The target is a bacterial cupin type-2 domain-containing protein.

Target sequence: MRSILTSRVVGATGSVNFIDLTVVPSGSDIGVHTHADDNEEIYVVVSGTATMMVDGRRIAVSAGDVVVNRPGGTHGLWNTGAEELRLVVIEVPVGARGRAGS

Starting nanobody (both chains numbered sequentially): EVQLVESGGGLVQPGGSLRLSCAASGSISNIFFSAWYRQAPGKGRELVAGISDGGSTDYADSVKGRFTISRDNAKNTLYLQMNSLRPEDTAVYYCAFFKYWTGNSPGGTYWGQGTLVTVSS

Predicted complex (target, then binder):
């Protein structure tokens, strides 16, 4: 069983909570989780392939794909491919009250 | 809480055949992908073959035409038929089941303990 590796961007400022470079080895996963209502996460696939669950839907992703994981949404990612998956994960706060799915 | 047990490994001559089995127990609902991986001494773990819940298969280039993955859903068992074995196929072989999370059970990637395949030159 192989762990994922994450490097956080040093010096991120402004409206972004974090920017991470994440490496997911073949056969590893980022566990399914539900986001708080006050942020969204953006996955930018740099290289490799994976299967994601996004709000109950299975989608395949590959290099060049961008997936936005909505506030309050549920997602997970599994590297079902042969190569390591490299992605950038960006978390951005949602500033407007009342926008969260009401 | 999927438990996986591999069997069928062993010592075989080049050109020979082996059939690996991976019996799954526990909560096997929501398995969307099943696969065999291998790890040779001093090397990283690599995907050998995978099969989706829809039946689509994927193979490493090094094993295409020699290995066949299959799944028996009634027995909850994943198979790898390995033909025309080469010394380079020597490795510990692991099965893996990829499971969606549900409110009733955790998702994730589940691994067996591994079964050794040795192809003597």
């Amino acid at each position: 069983m192989r762990s994922i590796l994450t490097s956080r961007v040093v010096g991120a400022t402004g409206s972004v909570n974090f920017i991470d470079l994440t490496v997911v080895p073949s056969g590893s996963d980022i566990g399914v989780h539900t986001h708080a209502d006050d942020n969204e996460e953006i996955y930018v696939v740099v290289s490799g392939t994976a299967t994601m669950m996004v709000d109950g839907r299975r989608i395949a992703v590959s290099a060049g794909d961008v997936v936005v994981n909505r506030p309050g949404g549920t997602h997970g990612l599994w590297n079902t491919g042969a190569e390591e998956l490299r992605l950038v994960v960006i978390e951005v706060p949602v500033g407007a009250r009342g926008r969260a799915g009401s | 809480e999927v438990q996986l047990v591999e069997s069928g490994g062993g010592l075989v001559q080049p050109g020979g055949s082996l059939r690996l089995s991976c019996a799954a127990s526990g909560s096997i609902s929501n398995i969307f992908f099943s696969a065999w991986y291998r790890q040779a001494p001093g090397k990283g773990r690599e995907l050998v073959a995978g099969i989706s819940d829809g039946g689509s298969t994927d193979y490493a280039d090094s094993v295409k035409g020699r290995f066949t993955i299959s799944r028996d859903n009634a027995k909850n068992t994943l198979y790898l038929q390995m033909n025309s074995l080469r010394p380079e196929d020597t490795a510990v072989y692991y099965c893996a089941f990829f499971k969606y999370w549900t409110g009733n059970s955790p998702g994730g990637t589940y691994w067996g303990q591994g079964t050794l395949v040795t192809v003597s030159s």

All structures and binding effects described here were computed, not measured.

## Variant 1

With F32P/D53T, predicted affinity fell sharply from that of the starting design. Binder F32, in CDR1, had packed against target T51, R58, W78 and T80, while D53, in CDR2, formed a salt bridge with target R58. The swaps removed an aromatic ring and a negative charge together, and the variant could not be placed confidently on the target.

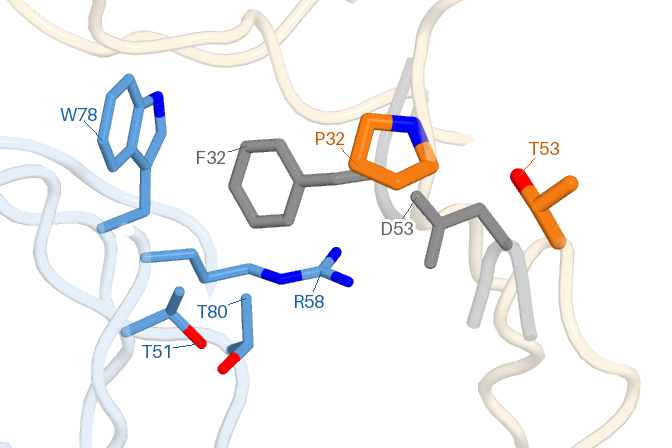
F32P/D53T laid onto the earlier pose near target T51, R58, W78 and T80, with old side chains gray, new ones orange and target residues blue. In every panel, a dashed line is a polar contact in that particular model; a bond that most other predictions lack is treated as absent in the text.

## Variant 2

F32Y/G108A was strongly disfavored by the calculation. Tyrosine added a hydroxyl to the ring at binder position 32, and alanine added a methyl in CDR3, where G108 had only grazed target D29 and W78. No reliable pose emerged, and either addition could have been responsible.

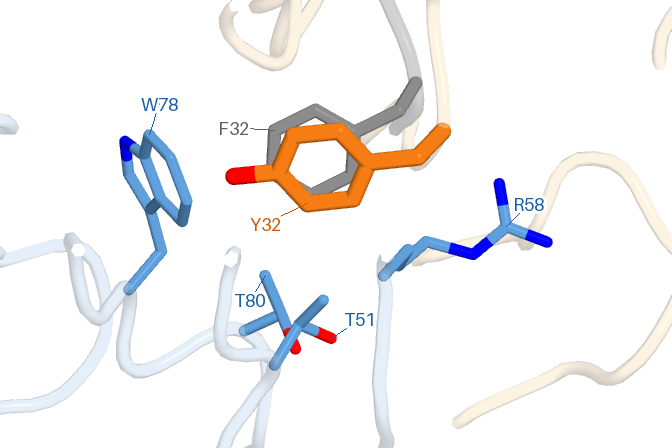
F32Y with target T51, R58, W78 and T80.

## Variant 3

Predicted affinity was much lower for F32I/K99R, and its pose was uncertain. Isoleucine kept binder position 32 hydrophobic but lacked the flat ring that had rested on target W78. CDR3 residue K99 had made little contact with W78, and arginine preserved its charge. Losing the ring was a plausible cause, though not an isolated one.

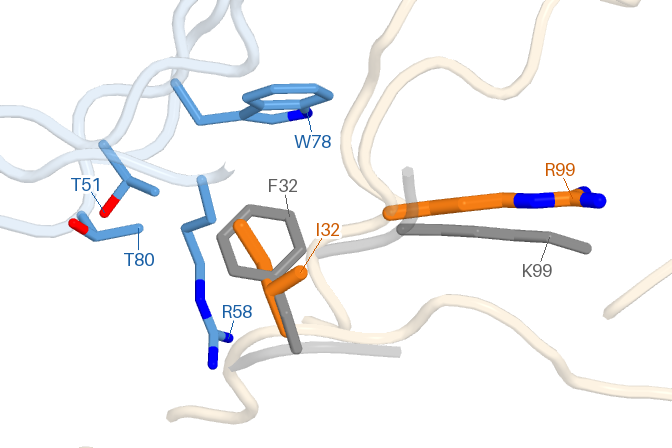
F32I/K99R laid onto the earlier pose near target T51, R58, W78 and T80.

## Variant 4

G108L/T109S was expected to be a weaker binder. In CDR3, T109 had hydrogen-bonded to target D29, including through backbone. Serine retained a hydroxyl, while leucine put bulk where glycine had lain close to the target. Without a dependable pose, the fate of those bonds was unknown.

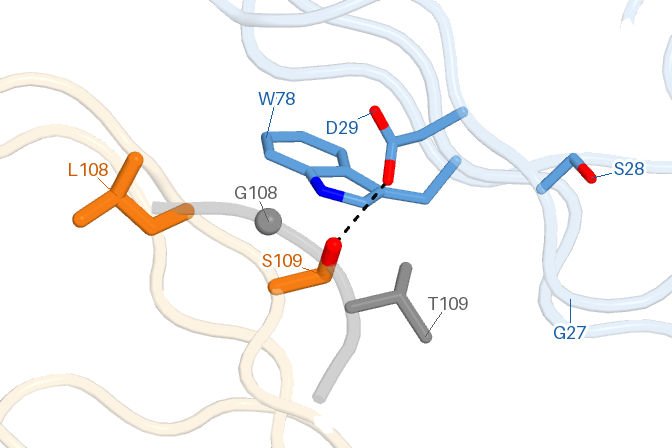
G108L/T109S with target G27, S28, D29 and W78.

## Variant 5

Y100F/T109V raised predicted affinity greatly and became the best design so far. In CDR3, Y100 had packed on target M53 and W78; F100 kept these and also reached T51 and R58, while binder F32 lost its contact with R58. V109 packed against target D29 in place of threonine's hydrogen bonds. Each swap removed a hydroxyl, perhaps making the loop easier to bury, but their contributions could not be separated here.

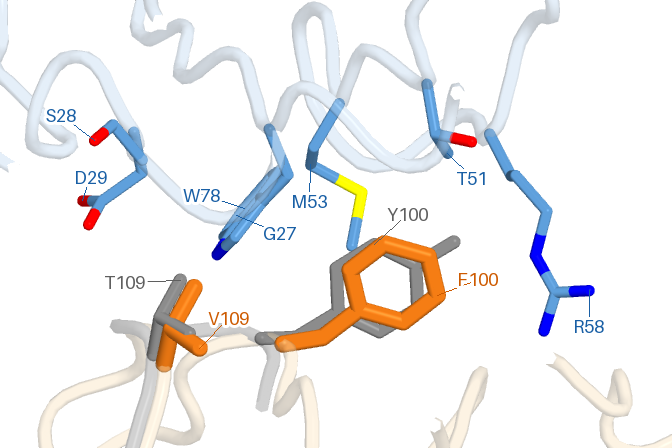
Y100F/T109V with target G27, S28, D29, T51, M53, R58 and W78.

## Variant 6

The predicted effect of F33D was strongly negative, and no convincing pose was found. Binder F33, in CDR1, had packed against T80 in a target loop. Aspartate probably offered too little surface there, along with a charge that is costly to bury.

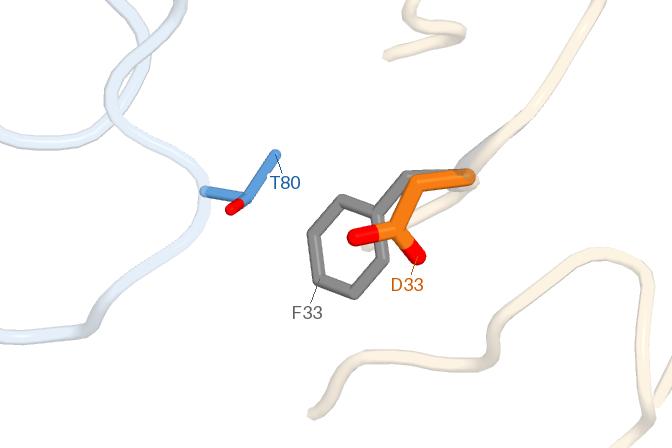
F33D laid onto the earlier pose beside target T80.

## Variant 7

Predicted affinity rose with W101P, which was carried forward. The CDR3 tryptophan had touched target V32 and T74, whereas proline sat against M53 and W78. Binder F32 regained target R58, and F100 traded T51 for G56. Framework Y37 lost its packing on target S26 and its hydrogen bond to the G27 backbone. Proline restricts the backbone, so it may have held CDR3 in a shape suited to the hydrophobic patch around W78.

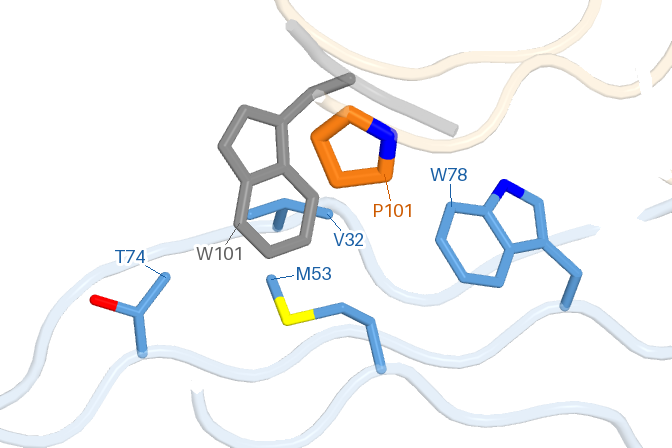
W101P with target V32, M53, T74 and W78.

## Variant 8

I28T/T102G was favored by the calculation and became the best design so far. Neither binder position, 28 in CDR1 or 102 in CDR3, touched the target consistently before or after. Elsewhere, Y37 recovered its contacts with target S26 and G27, and P101 reached V32, while F32 lost R58 and F100 lost G56. Any benefit was presumably indirect, perhaps through loop shape, and could not be assigned to either swap.

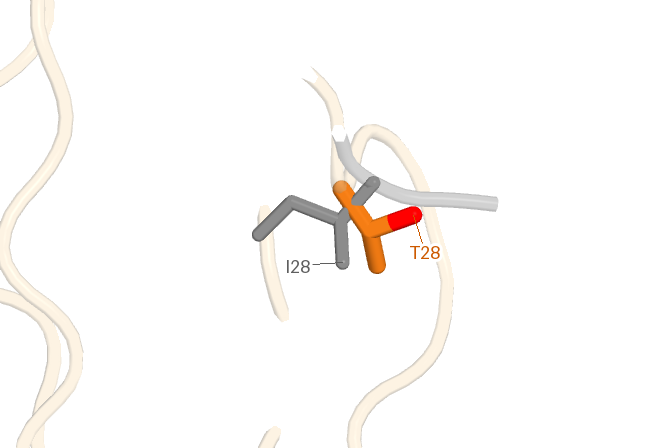
I28T, with no target residue close enough to be drawn.

## Variant 9

F32V/P106Q was expected to be a far weaker binder, with no trustworthy pose. Valine was probably too short to replace the ring of binder F32 against target T51 and W78. However, P106 had only brushed target V32, and replacing it could also have loosened CDR3.

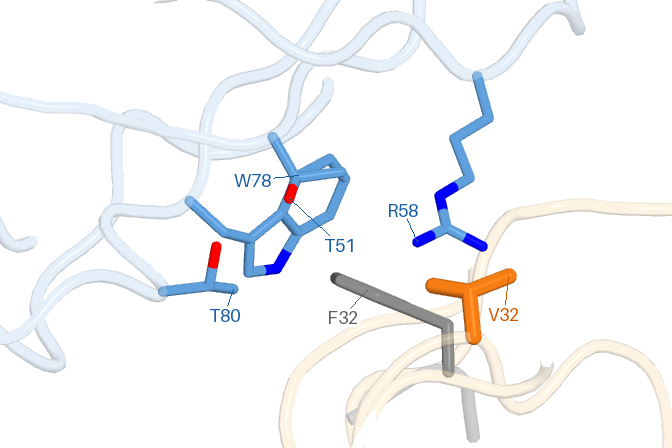
F32V with target T51, R58, W78 and T80.

## Variant 10

F100Y left predicted affinity essentially unchanged and was not kept. The restored tyrosine still packed on target M53, R58 and W78, lost T51 and gained a hydrogen bond to R58. Binder Y37 also gained one to target S26. Either ring therefore seemed to suit position 100. This hinted that T109V mattered more in variant 5, although the surrounding loop had since changed.

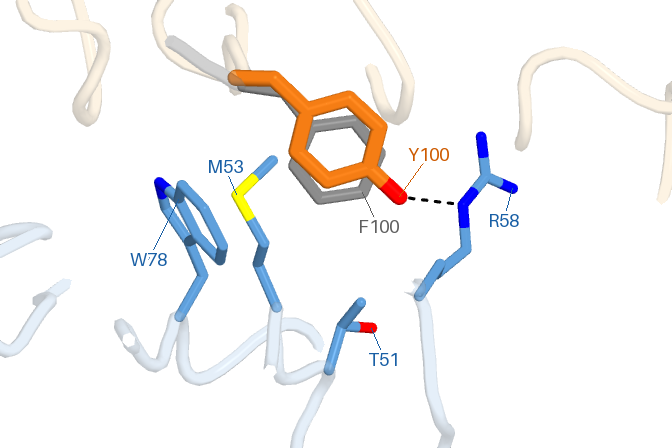
F100Y with target T51, M53, R58 and W78.

## Variant 11

For P101F/G102T, predicted affinity dropped steeply. Binder P101 had contacted target V32, M53 and W78, and phenylalanine kept only V32 and W78. Position 102 still made no lasting contact. A backbone hydrogen bond between binder G108 and target W78 also disappeared, suggesting that CDR3 had shifted.

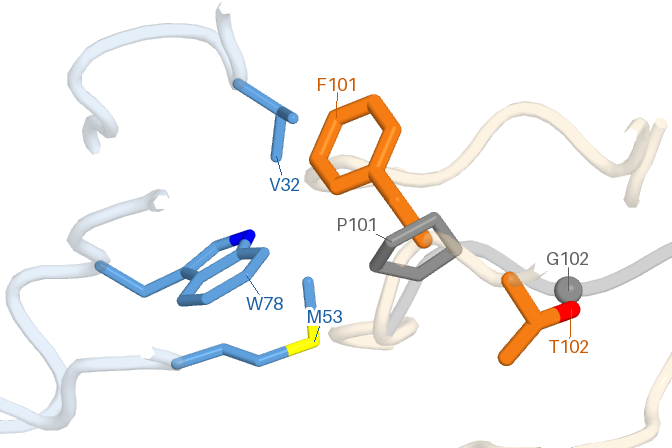
P101F/G102T with target V32, M53 and W78.

## Variant 12

P101I alone gave much lower predicted affinity. Isoleucine touched target V32 but neither M53 nor W78, and the backbone bond from binder G108 to W78 was again lost. Since tryptophan had also fared worse than proline, position 101 appeared to need proline's compact, constrained shape more than hydrophobic bulk.

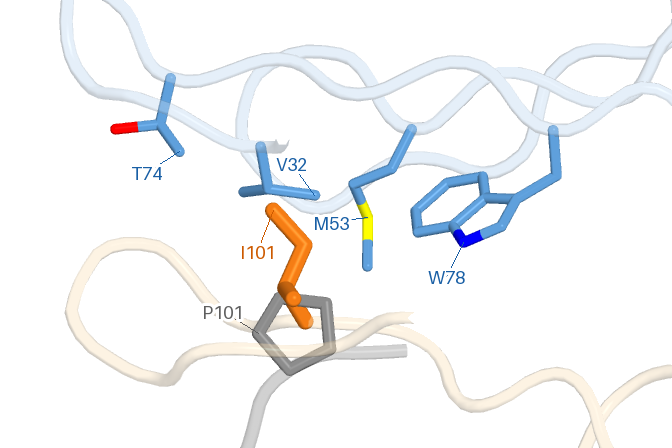
P101I with target V32, M53, T74 and W78.

## Variant 13

The calculation heavily disfavored F32D and could not settle on a pose. This single swap put a short, charged side chain where the binder's ring had covered target T51 and W78. Any attraction to nearby target R58 apparently failed to make up for the lost packing.

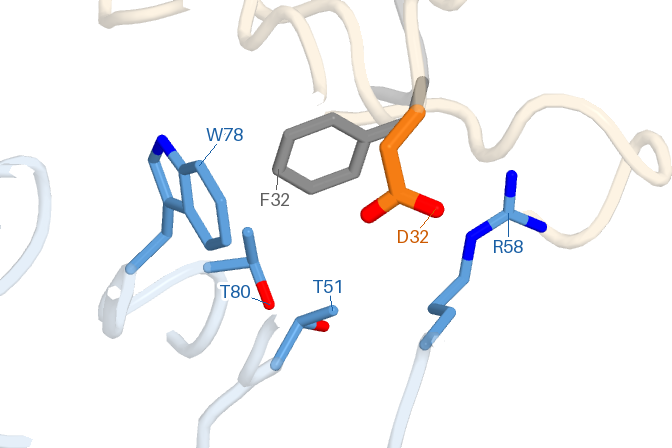
F32D with target T51, R58, W78 and T80.

## Variant 14

F33Y/G108Q had a large negative predicted effect. Binder Y33 kept the packing on target T80 and added a hydrogen bond to its backbone, and framework R45 gained contact with target R2. But Q108 only skimmed target W78, without glycine's backbone bond, and binder Y37 lost its bond to G27. The lost bonds may have outweighed the gains, though neither swap was tested alone.

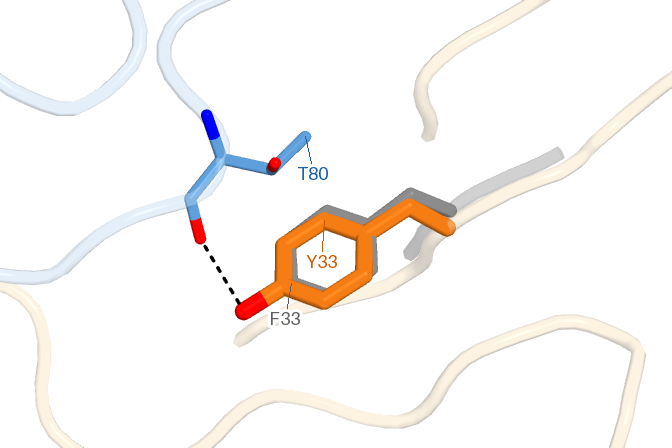
F33Y with target T80.

## Variant 15

With F33P/F98L, the nanobody was expected to bind far more weakly, and its placement was unreliable. Binder F33 had rested on target T80, and CDR3 residue F98 had spanned G27, W78 and T80. Both rings around T80 were thus removed at once, and proline may also have distorted CDR1.

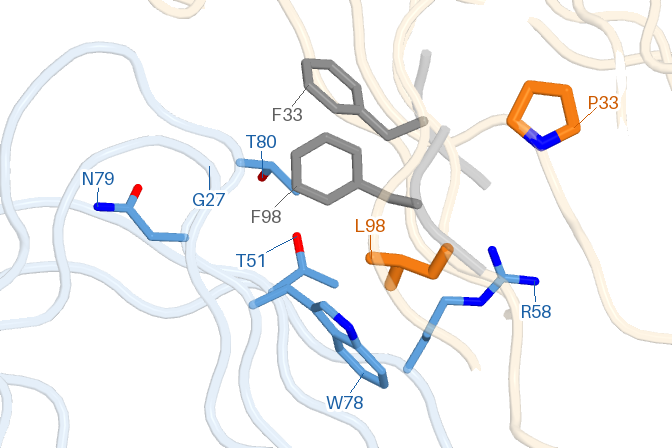
F33P/F98L with target G27, T51, R58, W78, N79 and T80.

## Variant 16

Predicted affinity was far lower with F32R, which also lacked a credible pose. Arginine brought a flexible, charged chain to target T51 and W78, close to the like charge of R58. Together with F32D, this suggested that binder position 32 needed its nonpolar ring and tolerated neither charge.

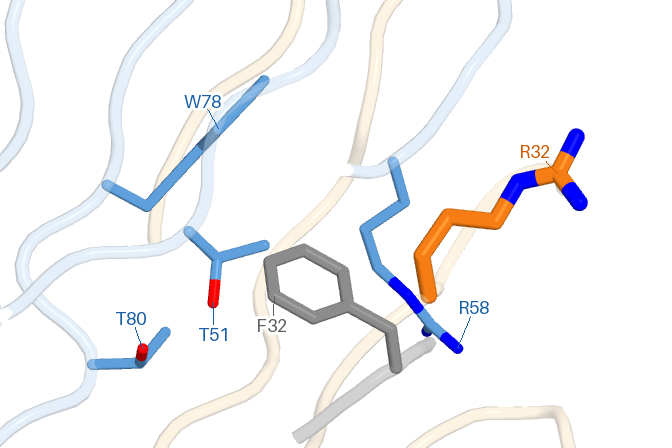
F32R with target T51, R58, W78 and T80.

## The final design

The best design overall was variant 8, carrying I28T/Y100F/W101P/T102G/T109V. Its predicted affinity was far higher than the starting design's, and its interface was modelled with confidence.

Final sequence: EVQLVESGGGLVQPGGSLRLSCAASGSTSNIFFSAWYRQAPGKGRELVAGISDGGSTDYADSVKGRFTISRDNAKNTLYLQMNSLRPEDTAVYYCAFFKFPGGNSPGGVYWGQGTLVTVSS

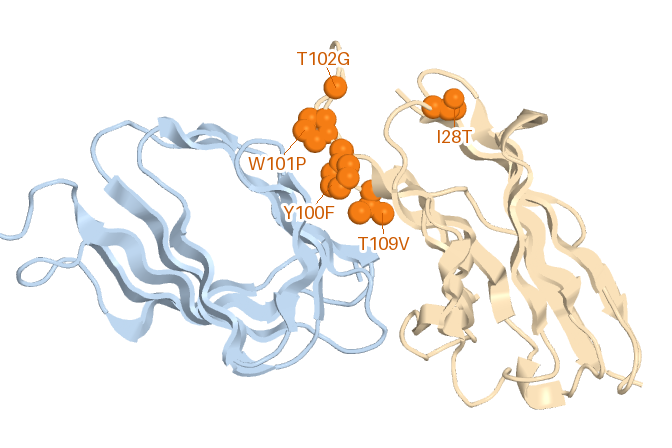
The final complex, with the target pale blue, the binder pale orange and side chains that differ from the start as orange spheres.

## What this target wants

The predictions favored nonpolar packing around target W78 and neighboring T51, M53 and T80. On the binder, this meant phenylalanine at 32, 33 and 98, phenylalanine or tyrosine at 100, and proline at 101. Glycine at 108 went with a backbone hydrogen bond to W78, and valine at 109 packed on target D29. Support for F98, G108 and V109 came only from paired swaps, as did that for the noncontacting T28 and G102.

Binder D53 supplied a salt bridge to target R58. In the framework, Y37 and W111 met target G27, and L47 met A82. None of these was varied alone.

The calculations disfavored charge at binder position 32, aspartate at 33 and bulky replacements for P101. Every variant that altered F32 or gave position 108 a side chain fared worse, so both are best left alone. Extra hydrogen bonds did not by themselves raise predicted affinity; the favored designs kept the aromatic cluster intact and CDR3 seated against target W78.